# Substitutions in a minibinder against the Piwi PAZ domain

The binder covers a surface of the PAZ domain of Drosophila melanogaster Piwi where strands and a helix present aromatic and aliphatic side chains, bordered by polar and charged residues.

Target sequence: TIYDIMRRCSHNPARHQDEVRVNVLDLIVLTDYNNRTYRINDVDFGQTPKSTFSCKGRDISFVEYYLTKYNIRIRDHNQPLLISKNRDKALKTNASELVVLIPELCRVTG

Starting design, a 73-residue minibinder: QQYINPDGKLSLVQFIFFYNVMLDEGADPREIMAFLRQVARNPNTAARARRYARRYLRYYRRANGEADEDDDG

Structure prediction before any mutation:
Amino acid sequence: TIYDIMRRCSHNPARHQDEVRVNVLDLIVLTDYNNRTYRINDVDFGQTPKSTFSCKGRDISFVEYYLTKYNIRIRDHNQPLLISKNRDKALKTNASELVVLIPELCRVTG
Amino acid sequence: QQYINPDGKLSLVQFIFFYNVMLDEGADPREIMAFLRQVARNPNTAARARRYARRYLRYYRRANGEADEDDDG
């Protein structure tokens, strides 16, 4: 998984984020829960699966959403988040051009 | 229009995820537009999130030919 790649990167805080980016950007990943593939365009180290958002008048985290929607337990609540951007014709529609991914749930293809 | 409380900060990642949740759950286009308007008008939302919200809102307006108002009808 992308999570495993990140765990193998340097433990030196000054170098960790750059090594993670070098090793994960532009990889193609598969998310089994929806059977889709994505290209990783960015890593957001300022957000974690514990980050919340409001949904229909209540605050819900990524952790809670994946558990309720997919019956998937995210184990590491402090991992960074991934951003995938579809740069082709998706920009001409309301289709989701940007997607947030959880490294623990992303398997590298190929 | 209680999908999100814009009084707090909304990061780009939070905006992306919530927008995708609305699409996946098949939310009414008018509900999506209301959310996009709230994001676009709130200065506490990340600048990039506000920019995407405005772009998506323009798409919905062109695609549907709708006025900016849907709750008084």

Helix 1 of the binder lies across this surface, with V13, I16 and F17 against a hydrophobic patch that includes target F53, F62, Y65, I83, L98 and V100. Helix 3 meets the edge around target E97. All structures are computed, as is every judgement that a substitution strengthens, weakens or maintains binding. Each trial is compared with the template, the best design so far.

Trial 1. Y3→W with N20→F is computed to leave binding unaltered. Binder Y3, in a loop, only grazes target S54 and K56, whereas the larger tryptophan rests on target C55 and K56. In helix 1, N20 gives up hydrogen bonds to target S96 and the L98 backbone, and the phenylalanine lies against target Y65. Added packing may offset the lost bonds, or neither change may matter much. The starting design remains the template.

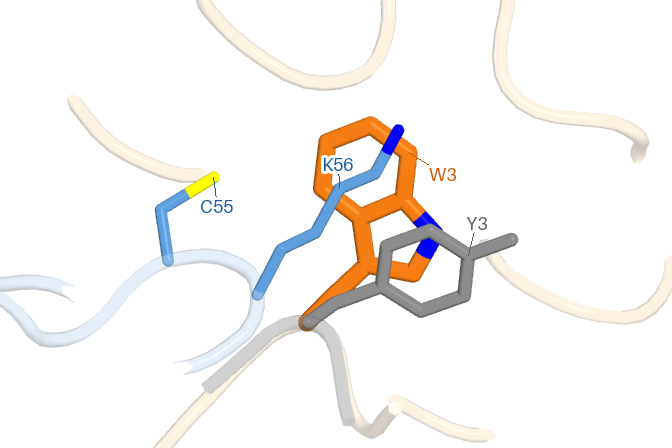
Y3→W beside target C55 and K56, with the old side chain in gray, the new one in orange and target residues in blue. In every panel, a dashed line is a polar contact in that particular model; the text follows the consensus of the predictions, so the two can differ.

Trial 2. With T45→V, the modelled association with the target seems to hold. The substitution exchanges a hydroxyl for a methyl group in a binder loop, and neither residue makes lasting contact with the target, which fits the neutral result. It is not retained.

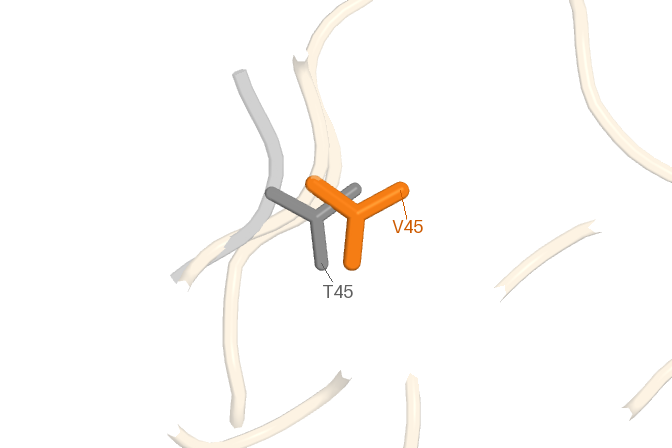
T45→V, with no target residue near enough to be drawn.

Trial 3. The predicted verdict on F18→V, L23→I and Y56→H is reduced binding. In helix 1, F18 spans target F53, S54 and C55, while valine reaches only C55, and isoleucine at 23 loosens the contact with target S96. In helix 3, histidine loses the hydrogen bond and packing that Y56 makes with target E97. The binder also shifts on the surface. All three sites lose contact, so none can be singled out as the cause.

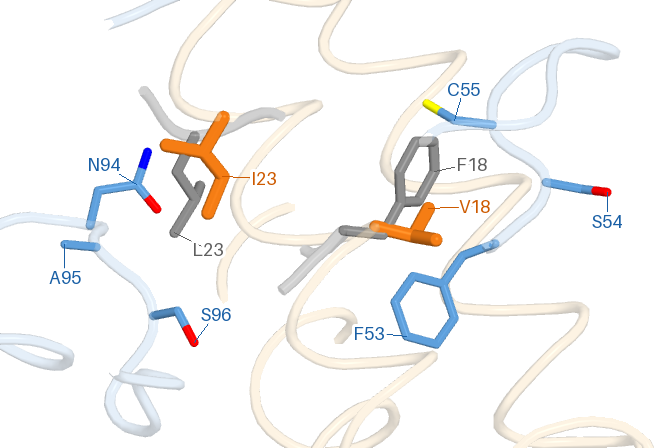
F18→V and L23→I, with target F53, S54, C55, N94, A95 and S96.

Trial 4. If tested, the combination of Y3→Q, I16→L and Y56→K is expected to fall behind the template. The variant cannot be placed reliably on the target, so its contacts are unknown. In the template, binder Y3 is peripheral, but I16 sits among target I83, L98, V99 and V100, and binder Y56 bonds to target E97. Disturbing either of the latter two sites could explain the loss.

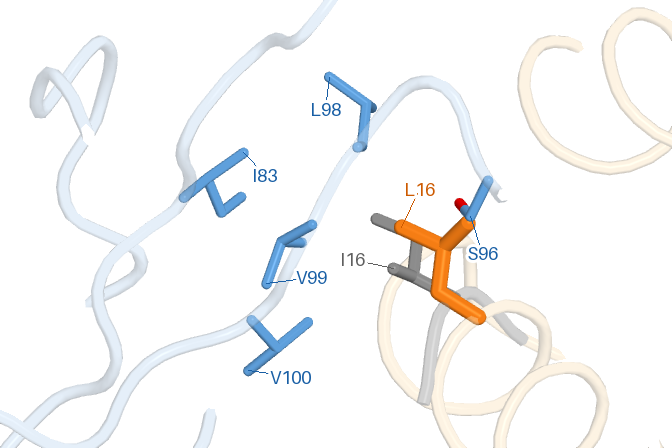
I16→L, with target I83, S96, L98, V99 and V100.

Trial 5. Computation gives I16→L with Y60→F weaker binding, again without a dependable binding geometry. Binder Y60, in helix 3, has no stable target contact in the template, so suspicion falls on I16→L, which this trial shares with the previous one. Leucine is similarly hydrophobic but branches farther from the backbone, and may fit the target's aliphatic strand residues less well. Neither trial isolates it.

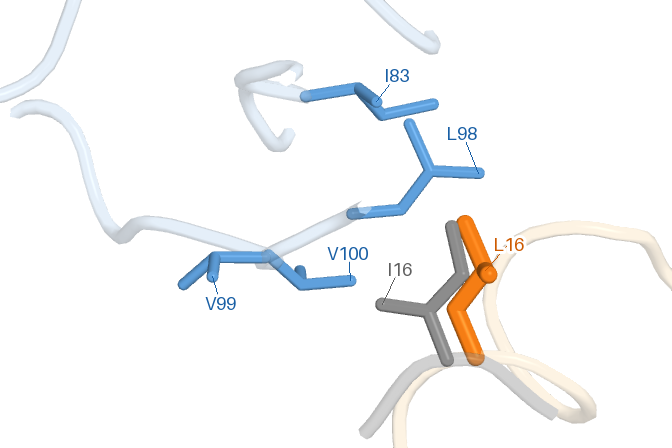
I16→L among target I83, L98, V99 and V100.

Trial 6. With Q14→T, L23→H and Y52→S, the predicted association seems to deteriorate. The binder's position is uncertain, leaving only the old contacts to interpret. In helix 1, Q14 hydrogen bonds to the backbone of target T52 and L23 rests on target S96. In helix 3, Y52 bonds to target K85 and lies against target E97 and L98. Threonine and serine may be too short to reach these partners, although the three effects cannot be separated.

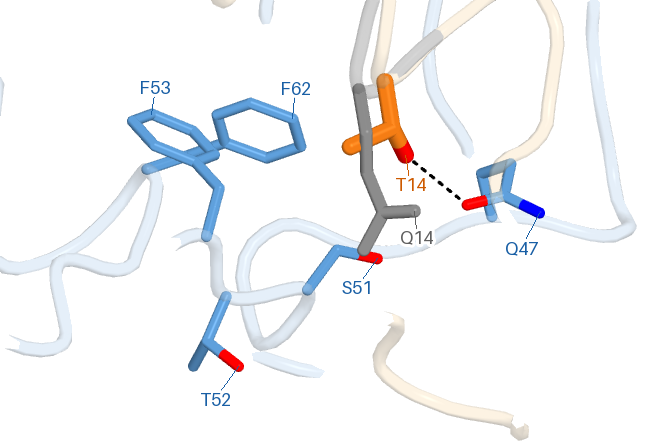
Q14→T, with target Q47, S51, T52, F53 and F62.

Trial 7. The computed verdict on A34→R with T45→V is unchanged binding. Binder position 34 lies in helix 2 and position 45 in a loop, and neither engages the target steadily before or after. This probably explains why even a large, charged arginine is accommodated. The template is still the starting design.

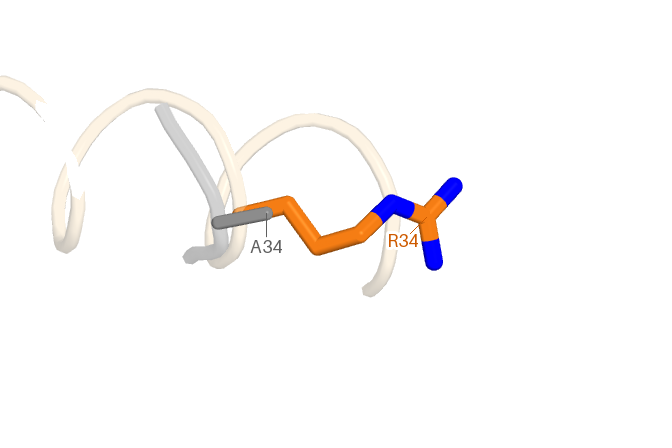
A34→R, with no target residue within drawing range.

Trial 8. R55→N with Y56→H is predicted to come out behind the template. Both original helix 3 residues hold target E97, R55 through a salt bridge and Y56 through a hydrogen bond and packing. Their shorter replacements instead touch target A95 and T93, respectively. Binder Y52 picks up a hydrogen bond to target E97, apparently without making up the loss. The result suggests that this carboxylate is best met by long side chains offering positive charge or a hydrogen bond donor.

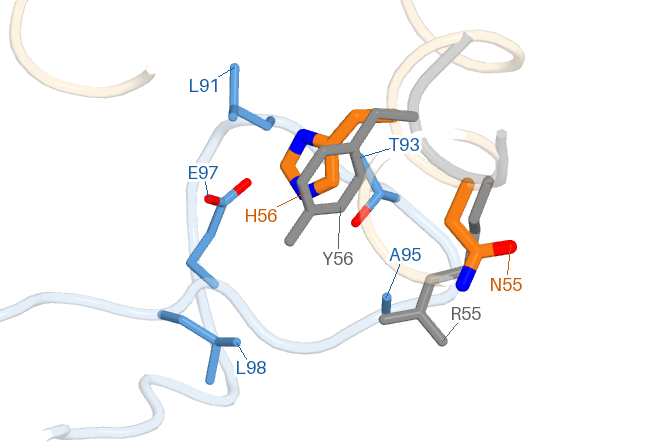
R55→N and Y56→H, with target L91, T93, A95, E97 and L98.

Trial 9. For I4→Q with R55→K, computed binding is unaltered. Lysine preserves the salt bridge to target E97 and also touches target L91, consistent with charge being the useful feature at binder position 55. In the binder's first loop, I4 only brushes target S54, whereas glutamine lies against S54 and C55 and bonds to their backbones. These additions bring no net gain, perhaps because binder V13 loses target F62 and binder F17 loses target F53. Neither substitution is kept.

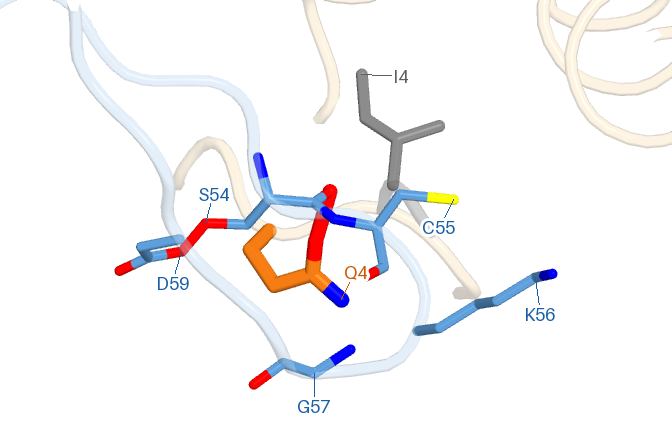
I4→Q, with the old binder laid onto the new pose, beside target S54, C55, K56, G57 and D59.

Trial 10. With F18→Q, the modelled association seems to improve. The phenylalanine in helix 1 lies on target F53, S54 and C55. Glutamine keeps the first two contacts and adds a hydrogen bond to the S54 backbone, which a phenyl ring cannot make. Elsewhere, binder E25 gains a hydrogen bond to target Y65, and binder Y52 loses one to target K85. A polar amide plausibly suits the accessible backbone of this strand better than a bulky ring. The variant becomes the template.

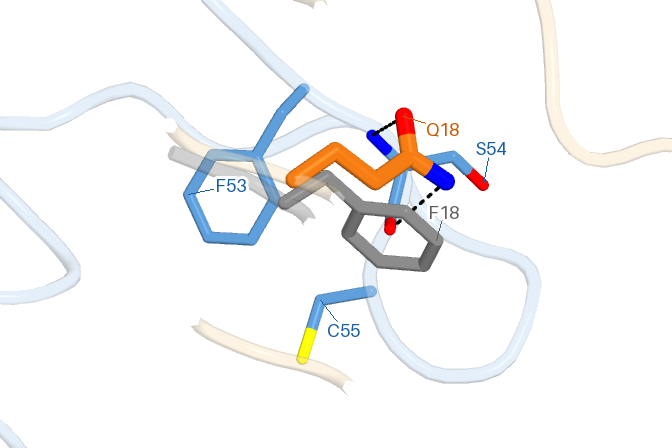
F18→Q beside target F53, S54 and C55.

Trial 11. The predicted verdict on T45→V with A46→S is improved binding. Neither binder loop position contacts the target steadily in either form, and the interface loses some contacts elsewhere, so the contacts do not explain the gain. T45→V is neutral in trials 2 and 7, which points to A46→S, to the pairing, or to a dependence on the new template. Both substitutions are carried forward.

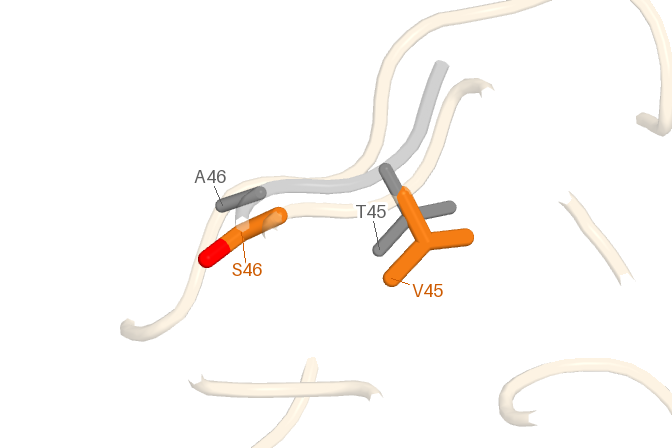
T45→V and A46→S, with no target residue close enough to appear.

Trial 12. If tested, F17→M is expected to come out level with the template. Binder F17 projects from helix 1 against target F53, F62, Y65, Y66 and V100. Methionine retains F53, F62 and Y65, and its flexible, sulfur-containing chain generally packs well against aromatic rings. A ring therefore seems dispensable at this binder position. The template keeps F17.

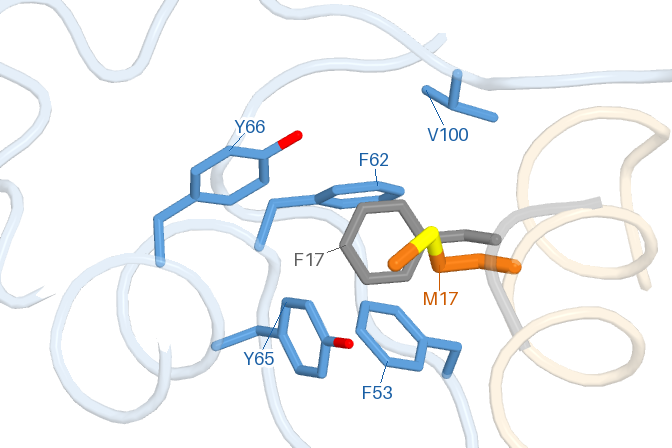
F17→M among target F53, F62, Y65, Y66 and V100.

Trial 13. Q18→F, D28→S and A67→P together are computed to bind far more weakly. The restored phenylalanine covers target F53, S54 and C55 but forfeits the hydrogen bond to the S54 backbone. This reverses trial 10 and probably accounts for part of the loss. Binder loop positions 28 and 67 have no lasting target contact before or after, although removing a charge or introducing proline could act indirectly. The substitutions are discarded.

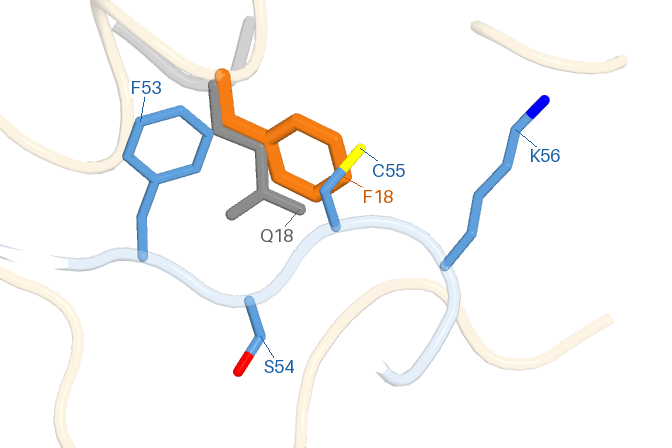
Q18→F beside target F53, S54, C55 and K56.

Trial 14. With F17→I, the predicted association seems to deteriorate sharply. Isoleucine touches target F53, F62 and V100 but misses Y65 and Y66. Methionine also misses target Y66 without penalty, so reaching Y65 is the likelier requirement. The short, β-branched side chain may also seat helix 1 differently, since binder S11 loses its bond to target Q47 and binder V13 loses target D44 and F62. New contacts between binder D24 and target Y65 apparently do not compensate.

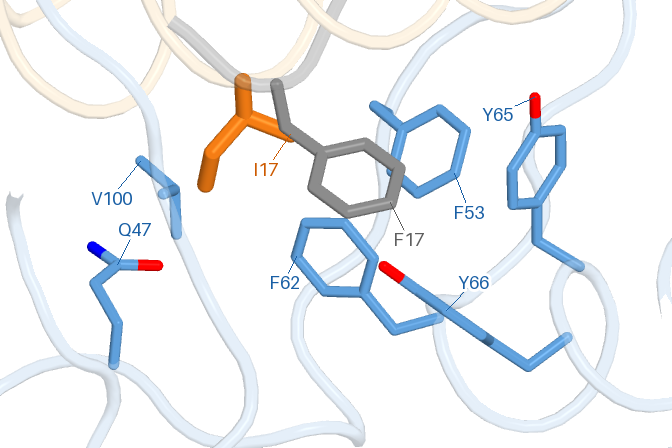
F17→I, with target Q47, F53, F62, Y65, Y66 and V100.

Trial 15. The computed verdict on G8→K, F17→M and Y60→W is slightly improved binding. In the binder's first loop, lysine comes just within reach of target D59, a complementary charge, where glycine has no steady contact. Methionine again holds target F53, F62 and Y65. Tryptophan gives up the backbone hydrogen bond and packing that binder Y60 makes with target T93 in this template. F17→M alone is neutral, so the small gain presumably involves one or both of the others. Binder Q18 also loses its bond to target S54, suggesting that this bond is not essential. All three substitutions enter the template.

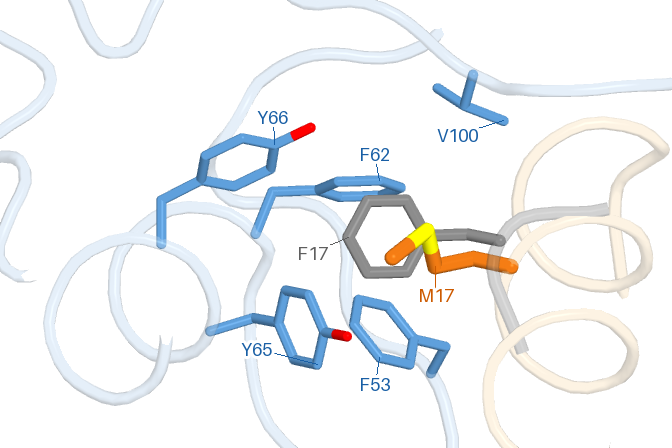
F17→M, with target F53, F62, Y65, Y66 and V100.

Trial 16. K9→E with L23→V is predicted to come out level with the template. The charge reversal falls at a binder loop position with no stable target contact. In helix 1, the smaller valine loses the contact of L23 with target S96 and only skims target N94, which suggests that this edge packing contributes little. Neither substitution is retained.

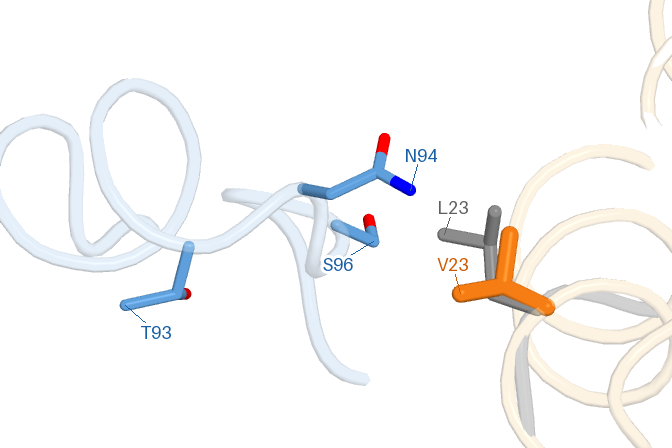
L23→V beside target T93, N94 and S96.

The best design overall is that of trial 15, which carries G8→K, F17→M, F18→Q, T45→V, A46→S and Y60→W. It is predicted to bind far better than the starting design, and its interface is modelled with confidence.

Final sequence: QQYINPDKKLSLVQFIMQYNVMLDEGADPREIMAFLRQVARNPNVSARARRYARRYLRYWRRANGEADEDDDG

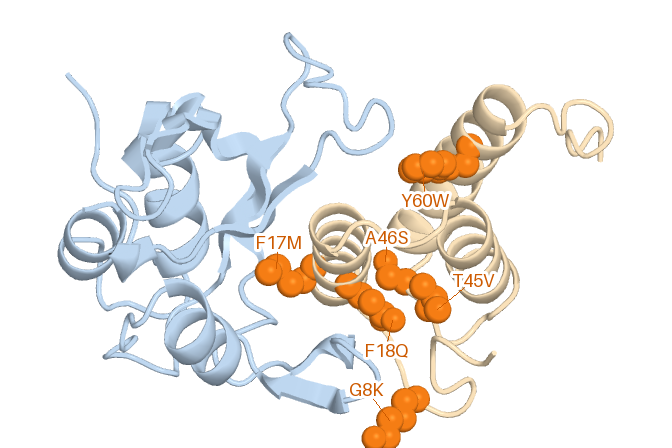
The whole final complex, with the target in pale blue, the binder in pale orange and side chains that differ from the start as orange spheres.

Against this target, the predictions favor a hydrophobic centre on helix 1, with binder V13 and I16 against target I83 and V100 and binder V21 against target F53 and Y65. Binder position 17 is best filled by a hydrophobic side chain long enough to reach target Y65, either phenylalanine or methionine. Beside this centre, glutamine is preferred to phenylalanine at position 18, facing target S54. On helix 3, the predictions favor arginine or lysine at 55, opposite target E97, and probably tyrosine at 56. The final model also pairs binder D24, E25 and R48 with target K69, K56 and D42, respectively, although no trial probes these salt bridges. Binder V45 with S46 is favored for reasons that the contacts do not reveal.

The clearest substitution to avoid is isoleucine at binder position 17. On evidence from combined substitutions only, the predictions also disfavor leucine at 16, short side chains at 14 and 52, and replacements at 55 and 56 that let go of target E97.